The target is a lipocalin-like domain-containing protein from Polynucleobacter.

Here is its sequence: MLGTWTGMSNSAVSGAGHFHPTEAGKEKAVRFRSVEYVMVIDKEEGRNFVGSIGATNNKHSTDAKRKEVLMGAYAKDMKSGVMVNETGSFTFKLADSKNLEVCYTQVSASPKVASCFEMTKK

And here is our starting antibody Fv, with each chain numbered sequentially: VH: EVQLLESGGGLEQPGGSLRLSCVVSGFTFSKYGMNWVRQAPGKGLEWVAIISDDGEYKYHADSVKGRFTISRDDSKNTLFLQMNNLRAEDTAVYYCTTQPSDEDDTAKSFWGQGTLVTVSS VL: DIVMTQSPLSLPVSPGEPASISCRSTQSLNLQLLYYLDWYLQKPGQSPQLLIYLASDRASGVPDRFSGSGSGTYFTLKISRVEAEDFGVYYCVQTLQRPLTFGQGTKLEIK

Co-folded model of the target and the binder:
């Protein structure tokens, strides 16, 4: 997984977050949103790896302005596994050397996120 | 040109009432959630209340809950704050403002010039 | 409630010098790796104006000498070279959850 990966999320989100002007009645309602992610995997050591992940709401940036440390581990197959950041967890599966399937979950009192999407290697 | 013009401030006694108004022009008012934010003299900013674009959801800071009520009239492009059972600690400049949205390609935050509320014996 | 703590509370600088203001929250401001932290400037006698939203994005019309950074619970506003119009009080505010909460303010003043 070493390298730079990008993808558009496809997410269900609930919780307080920003007060959204079009979601009347919806402090706990689910909304659907997309966020562009940029993930950089810097180092692998055995089944473990580290990197960073960031997001942008402006579609023109390929650099991760808002980066968090990302820590990960492969399953025994060396093609799937898990990753964590500060607030949530990812599961992943390499479809091939340039295509990654990812699901992200954030389970907190607020907000909550469920997302599955694809990332491609640059 | 975007304008937010607050009015209705003034001097009042503890236990009294005031109604603040904010008249909006230069954007589609019905598309925006709105806030009241206050600033006591020489102090920082404190959020007071928020109302959704359709008016169905209203949220108030604990310091004002049960005493203040945010509302809106989209036919008049006007945001309101009904202030009951006023206390000395409510003395502040009150601003109306829009909520920035993470779904907007450009972040816009419009603020009025404020209206002064003074609560004293 | 999320408590926002700014440092320093007063920052004397000369025009042309850099400035750096920090803001710390008692909880992470992360939602899908967007950080719900905004910066405002209130110039003397004026209402607040938005400078930075989502920790690092400049609001429309804000000069590029202003930059925001940070993640999680620690955020920084930097001015690369302070100009005369930059003096006033800077506030951070978390916009992740209600109630919205502001830092105490940092007064940027002429040295």
């Amino acid at each position: 997984m070493l390298g730079t990966w990008t993808g558009m999320s496809n997410s269900a989100v609930s919780g307080a977050g920003h007060f959204h002007p079009t979601e009347a009645g919806k402090e706990k309602a689910v909304r659907f949103r997309s966020v562009e992610y940029v993930m950089v995997i810097d180092k692998e050591e055995g089944r473990n790896f580290v990197g960073s992940i960031g997001a942008t709401n402006n579609k023109h940036s390929t650099d991760a302005k808002r980066k968090e440390v990302l820590m990960g581990a492969y399953a025994k197959d060396m093609k799937s596994g898990v990753m964590v950041n500060e607030t949530g967890s990812f599961t992943f599966k390499l479809a091939d050397s340039k295509n990654l399937e990812v699901c992200y979950t954030q389970v907190s009192a607020s907000p909550k996120v469920a997302s599955c999407f694809e990332m491609t290697k640059k | 040109e975007v304008q937010l013009l607050e009015s209705g401030g003034g001097l009042e006694q503890p236990g009294g009432s005031l109604r603040l108004s904010c008249v909006v022009s230069g954007f589609t008012f019905s598309k925006y959630g709105m806030n009241w934010v206050r600033q006591a003299p020489g102090k920082g900013l404190e959020w007071v209340a928020i109302i959704s674009d359709d008016g169905e959801y209203k949220y108030h800071a604990d310091s004002v809950k049960g005493r203040f009520t945010i509302s809106r009239d989209d036919s008049k492009n006007t945001l309101f704050l009904q202030m009951n059972n006023l206390r000395a600690e409510d003395t502040a400049v009150y601003y109306c403002t829009t909520q920035p949205s993470d779904e907007d390609d450009t972040a816009k935050s419009f603020w009025g010039q404020g209206t002064l509320v003074t609560v004293s014996s | 409630d999320i408590v926002m703590t700014q440092s320093p509370l007063s920052l004397p600088v000369s025009p042309g010098e850099p400035a750096s203001i920090s803001c710390r929250s008692t909880q992470s401001l992360n939602l899908q790796l967007l950080y719900y932290l905004d910066w405002y400037l209130q110039k003397p006698g004026q209402s607040p104006q938005l400078l930075i939203y989502l920790a690092s994005d400049r609001a429309s019309g804000v000069p590029d000498r202003f930059s925001g950074s940070g993640s999680g619970t620690y955020f920084t506003l930097k001015i690369s070279r302070v100009e005369a119009e930059d003096f006033g009080v800077y506030y951070c505010v978390q916009t992740l959850q209600r109630p919205l909460t502001f830092g105490q303010g940092t007064k940027l003043e002429i040295k």

Every structure and change in binding we discuss comes from a computational prediction, and none has been measured.

## Variant 1: light Q32E

We begin in CDR-L1 with light Q32E. The glutamine hydrogen-bonds to target S11 and R33 and rests against target V113. What happens when we give it a negative charge?

Predicted affinity increases, and this becomes our reference, the best design so far, on which we build. The glutamate keeps the bond to target S11, adds one to Y37 and forms a salt bridge with R33. It probably gains by offering that arginine an opposite charge in nearly the same shape.

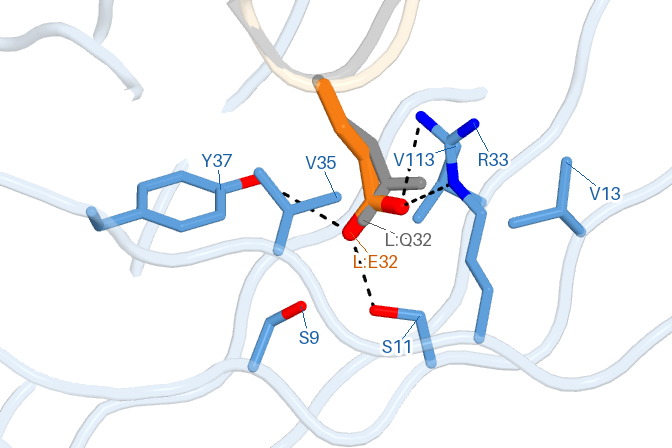
Light Q32E near target S11, R33 and Y37, with the old side chain gray, the new one orange and target residues blue. Each close-up shows one of several predicted models, with close polar atoms joined by dashes; some don't hold up in repeat predictions, and the text doesn't count them.

## Variant 2: light L100T

Next comes light L100T in CDR-L3, where the leucine has no lasting contact with the target.

Predicted affinity is essentially unchanged, so we keep the leucine. Threonine makes no lasting contact either. Although a few interactions shift elsewhere, this side chain seems to contribute little directly.

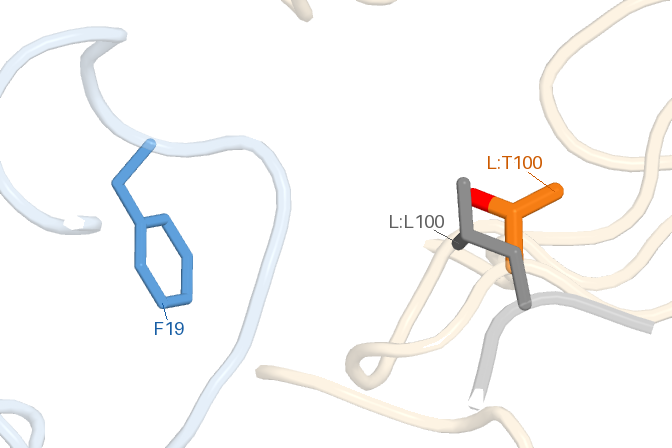
Light L100T, shown with target F19.

## Variant 3: heavy G33A, light R98D

Now we pair two mutations. Heavy G33A, in CDR-H1, replaces a glycine that grazes target P21 and A24. Light R98D, in CDR-L3, reverses the charge of a residue lying against target G17.

The pair leaves predicted affinity about level, and neither is kept. The alanine just brushes target P21, as the aspartate does G17 and H18. Both changes may be tolerated, or their effects may cancel.

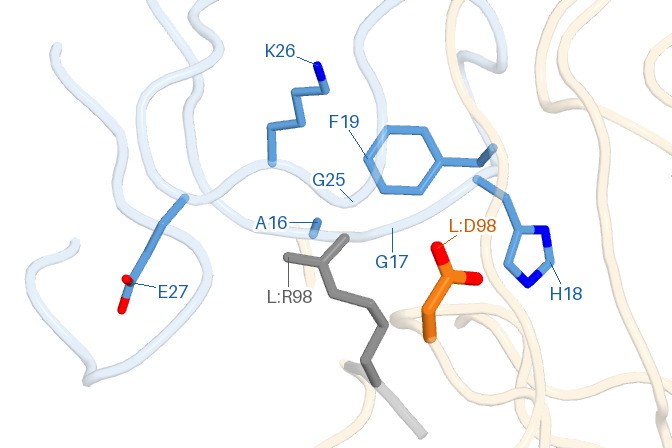
Light R98D beside target G17, H18 and E27.

## Variant 4: light E32Q, light T95N

Light E32Q puts glutamine back in place of the glutamate paired with target R33. With it comes light T95N in CDR-L3, where the threonine only skims target G17 and F19.

Predicted affinity decreases, and the reference stands. Glutamine still hydrogen-bonds to target S11 and R33, but the salt bridge and the bond to Y37 are gone. The asparagine scarcely reaches target H18. Our first variant points to the lost charge, though we cannot separate out the asparagine's effect.

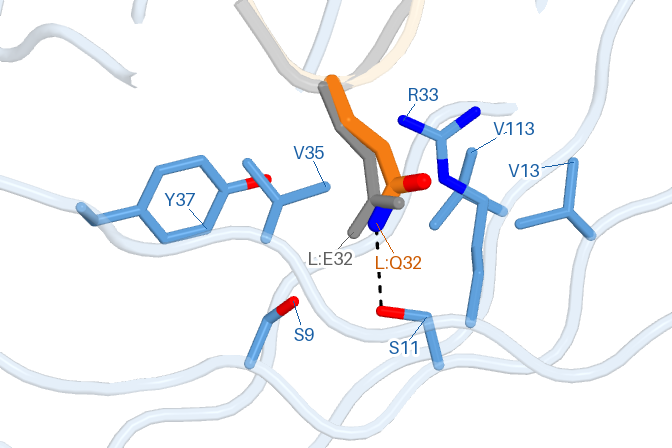
Light E32Q among target S11, R33 and Y37.

## Variant 5: heavy D53G

Over in CDR-H2, heavy D53G removes a side chain that sits against target T22.

We see no appreciable change in predicted affinity, and the aspartate stays. Glycine has only glancing contact with target T22 and A24, which suggests that the original packing is worth little in this reference.

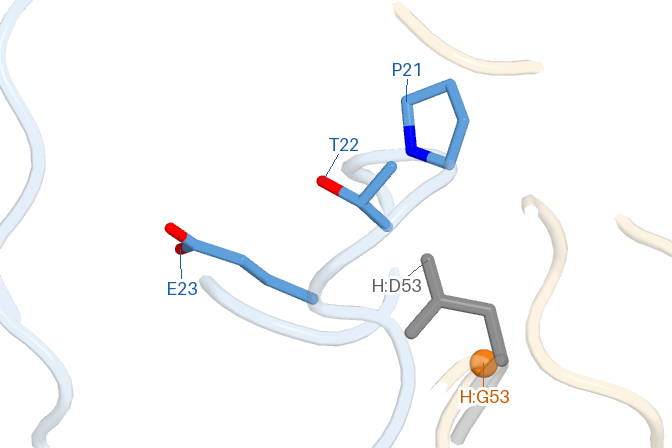
Heavy D53G next to target P21, T22 and E23.

## Variant 6: heavy Q99L, light R98S

Heavy Q99L changes a CDR-H3 glutamine that contacts target F19 and A24, while light R98S shortens the arginine lying against target G17.

Together they increase predicted affinity, and both enter the reference. The leucine rests on target F19, and the serine hydrogen-bonds to target E27 through both backbone and side chain. Elsewhere, heavy I50 and Y59 pick up contacts with target A24 and G25. A nonpolar partner suits phenylalanine, and a hydroxyl suits glutamate, so either mutation could be responsible.

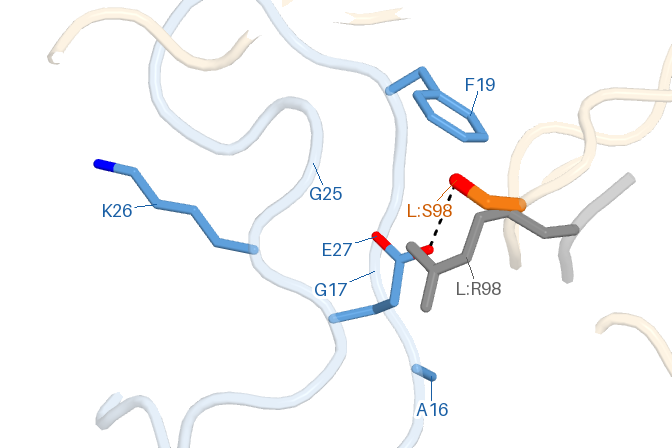
Light R98S near target G17 and E27.

## Variant 7: light L33P

Back in CDR-L1, we try light L33P. The leucine nestles among target Y37, I53, G54, A55 and E68.

Predicted affinity decreases sharply, so the leucine remains. The prediction gives no reliable bound arrangement, leaving us no new contacts to read. Plausibly, proline cannot fill the leucine's space, and its ring constrains the backbone right beside light E32.

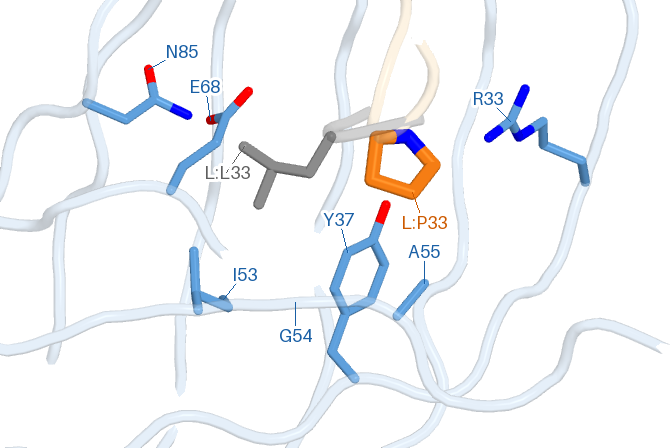
The site of light L33P, with target Y37, I53, G54, A55 and E68.

## Variant 8: light L31Y

In the same loop, light L31Y puts an aromatic ring where leucine touches target V13, R33 and P111. The leucine's backbone also hydrogen-bonds to that arginine.

The result is a large decrease in predicted affinity, and we discard the mutation. Again, the antibody cannot be placed with confidence. We can only infer that tyrosine is too bulky or too polar for the space leucine occupies.

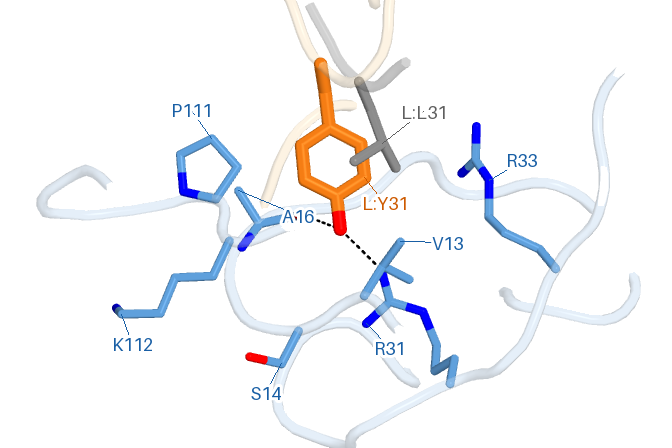
The site of light L31Y, with target V13, R33 and P111.

## Variant 9: heavy Y32R

Heavy Y32R takes us to CDR-H1, where the tyrosine leans on target P21.

Here predicted affinity decreases, and we keep the tyrosine. Arginine finds no stable partner, and neighboring heavy G33 loses its backbone hydrogen bond to target P21. Aromatic rings pack well against proline, so the tyrosine probably helps hold these two loops together.

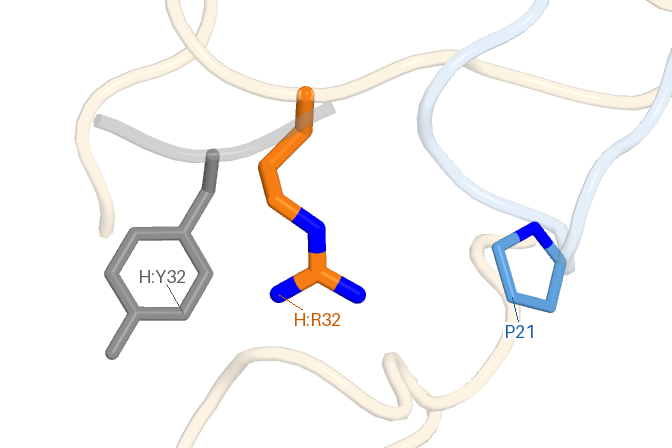
Heavy Y32R beside target P21.

## Variant 10: light N30S

Consider light N30S in CDR-L1. The asparagine hydrogen-bonds to target E68, touches T87 and bonds through its backbone to Q106.

Predicted affinity increases, and serine joins the reference. Of those contacts, only the backbone bond survives. Farther away, heavy D102 and E103 gain salt bridges to target R31, while light Q97 loses hydrogen bonds. The local contacts don't explain the gain, though a smaller residue may let the loop settle more comfortably.

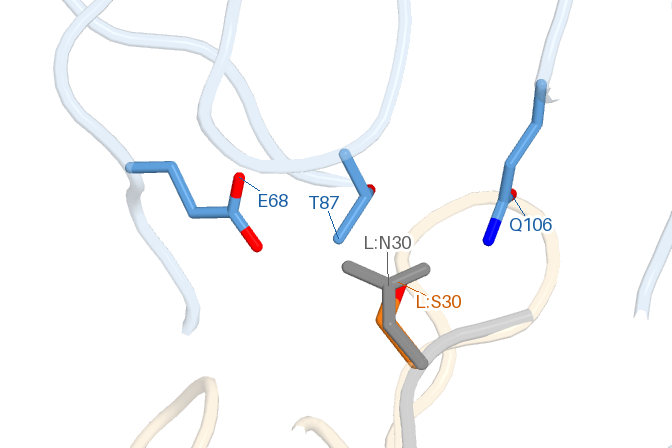
Light N30S with target E68, T87 and Q106.

## Variant 11: light Y35R

Further along CDR-L1 is light Y35R. This tyrosine lies against target R66 and E68 and hydrogen-bonds to the latter. How does a positive charge fare here?

Predicted affinity decreases steeply, and the reference is unchanged. Despite the nearby glutamate, arginine makes no persistent target contact. Losing the ring's packing and the hydroxyl's bond is the likely cost, perhaps compounded by repulsion from target R66.

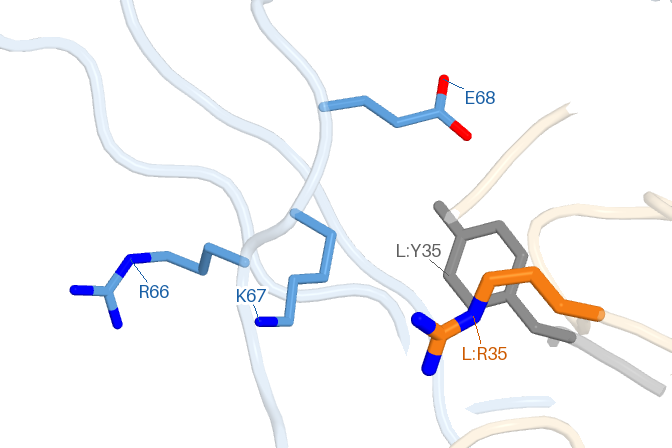
Light Y35R alongside target R66, K67 and E68.

## Variant 12: heavy S101G and E103D, light S30A and T95V

In CDR-H3, heavy S101G replaces a serine that skims target H20 and P21, and heavy E103D shortens a glutamate that pairs with target R31 but sits near the like-charged E23. Light S30A changes the serine whose backbone bonds to target Q106, and light T95V a threonine that grazes target F19.

This combination increases predicted affinity, so we carry all four forward. Light A30 keeps the backbone bond and adds packing with target T87. Heavy D103 now contacts target N57, the glycine and valine make only faint contacts, and heavy T106 settles against target H20 and P21. Better packing and less repulsion may outweigh the lost salt bridges to target R31, but we cannot credit any single mutation.

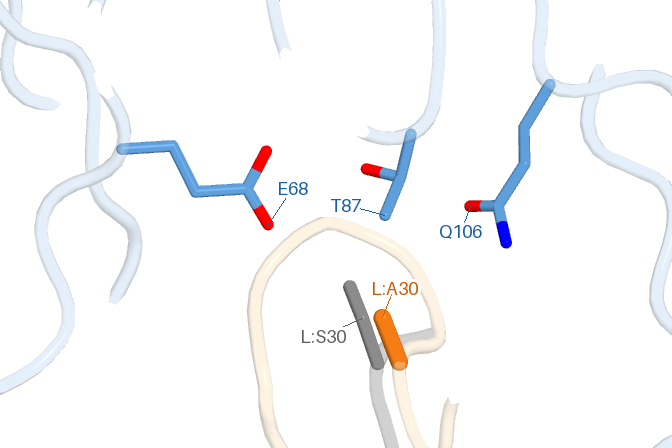
Light S30A with target E68, T87 and Q106.

## Variant 13: heavy Y59E, light L34N, Y53Q and D57Q

Heavy Y59E changes a CDR-H2 tyrosine resting on target G25 and K28, and light L34N a CDR-L1 leucine against target A55 and T56. Light Y53Q alters a framework residue that just reaches target N58, and light D57Q a CDR-L2 aspartate hydrogen-bonded to that same asparagine.

We get a large decrease in predicted affinity and keep none of them. Heavy E59 and light N34 make only marginal contacts, light Q53 has no steady partner, and light Q57 touches target N58 without the hydrogen bond. Trading well-packed side chains for polar ones probably hurts, though the blame cannot be divided.

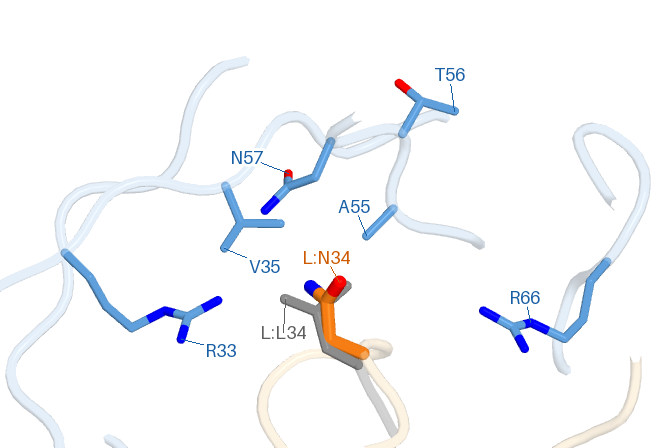
Light L34N near target V35, A55, T56 and N57.

## Variant 14: heavy D103L, light L33K, V95L and L96I

Heavy D103L replaces the aspartate against target N57, and light L33K puts a charge among target Y37, I53, G54 and E68. In CDR-L3, light V95L enlarges a valine that brushes target H18. Light L96I reshapes a leucine that contacts target A16 and P111 and shares a backbone bond with G17.

Predicted affinity decreases greatly, and the reference holds. The lysine hydrogen-bonds to target T87 and Y104 but gives up Y37 and I53. Light I96 loses target P111, light L95 grazes F19, and heavy L103 meets P21 while its backbone bonds to N57. Lost hydrophobic packing at light 33 would fit the proline result too, but this variant does not isolate it.

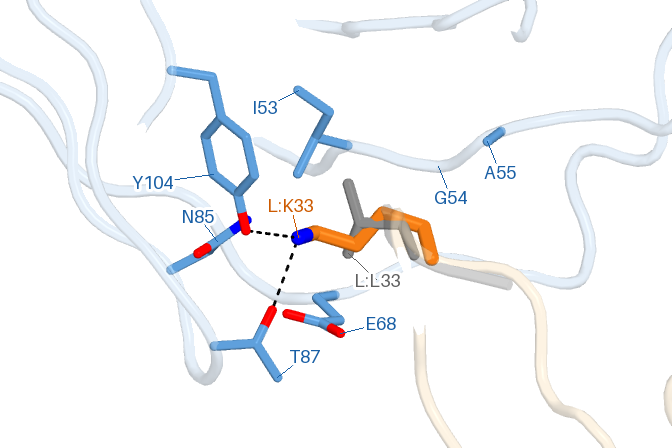
Light L33K among target I53, E68, T87 and Y104.

## Variant 15: heavy Y59R, light A30Q

Heavy Y59R replaces the tyrosine on target G25 and K28. Light A30Q lengthens the alanine that touches target T87 and bonds through its backbone to Q106.

The pair decreases predicted affinity substantially, and both are dropped. The new contacts look attractive: arginine forms a salt bridge with target E27, and glutamine hydrogen-bonds to target E68 and T87. But the tyrosine's packing disappears, as do the backbone bonds from light 30 and 32 to target Q106. Crowding at light 30 would fit our earlier results, although either mutation may contribute.

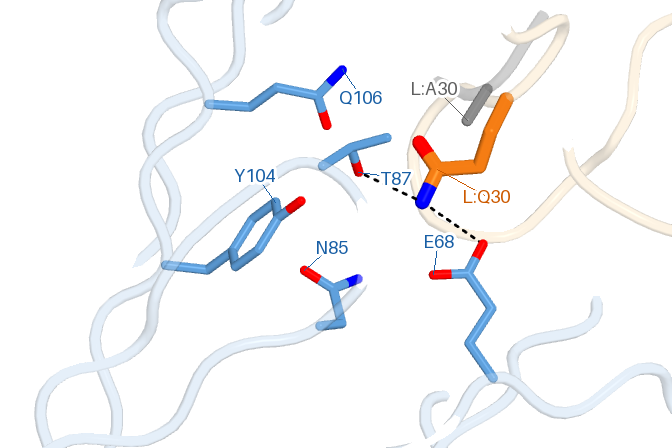
Light A30Q near target E68, T87 and Q106.

## Variant 16: light E32Q

Now we take light E32Q alone. In this reference, the glutamate hydrogen-bonds to target S9, S11 and Y37, pairs with R33 and bonds through its backbone to Q106.

Predicted affinity decreases sharply, so glutamate stays. Glutamine preserves the packing with target V35, Y37 and V113, but among the polar interactions only the bond to S11 remains. With shape nearly constant, the charged group appears to be what holds this network together.

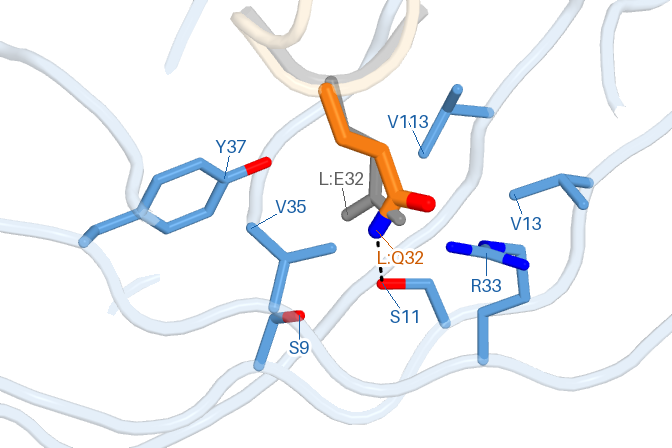
Light E32Q with target S9, S11, R33 and Y37.

## What this target wants from a binder

Our best design overall is variant 12, with predicted affinity far above the start. It carries heavy Q99L, S101G and E103D, and light N30A, Q32E, T95V and R98S.

Here is its sequence: VH: EVQLLESGGGLEQPGGSLRLSCVVSGFTFSKYGMNWVRQAPGKGLEWVAIISDDGEYKYHADSVKGRFTISRDDSKNTLFLQMNNLRAEDTAVYYCTTLPGDDDDTAKSFWGQGTLVTVSS VL: DIVMTQSPLSLPVSPGEPASISCRSTQSLALELLYYLDWYLQKPGQSPQLLIYLASDRASGVPDRFSGSGSGTYFTLKISRVEAEDFGVYYCVQVLQSPLTFGQGTKLEIK

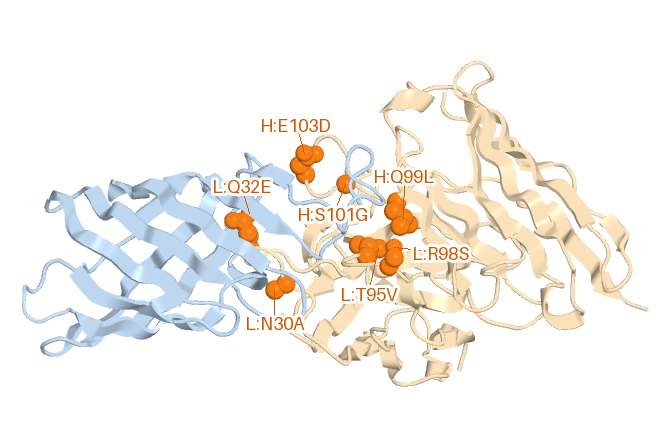
The whole final complex, with the target pale blue, the binder pale orange and side chains that differ from the start as orange spheres.

So what do we take away? The predictions favor an interface anchored by CDR-L1. They want glutamate at light 32, facing target R33 and the hydroxyls of S9, S11 and Y37. On either side they favor leucine, with light 31 against target V13 and P111, and light 33 against target Y37 and I53. They prefer a small residue at light 30 and tyrosine at light 35, beside target E68.

The heavy chain holds the target loop from H20 to K28, where tyrosine at heavy 32 is favored against target P21. Tyrosine at heavy 59, leucine at heavy 99 and light 34, and serine at light 98 also look useful, though that evidence comes only from combined mutations. Light 100 and heavy 53 tolerate the changes tried.

The predictions argue against neutralizing light 32, putting tyrosine at light 31 or proline at light 33, and exchanging packed leucines or tyrosines for charged side chains. On this surface, a new hydrogen bond or salt bridge is no assurance of higher predicted affinity when it comes at the expense of an existing fit.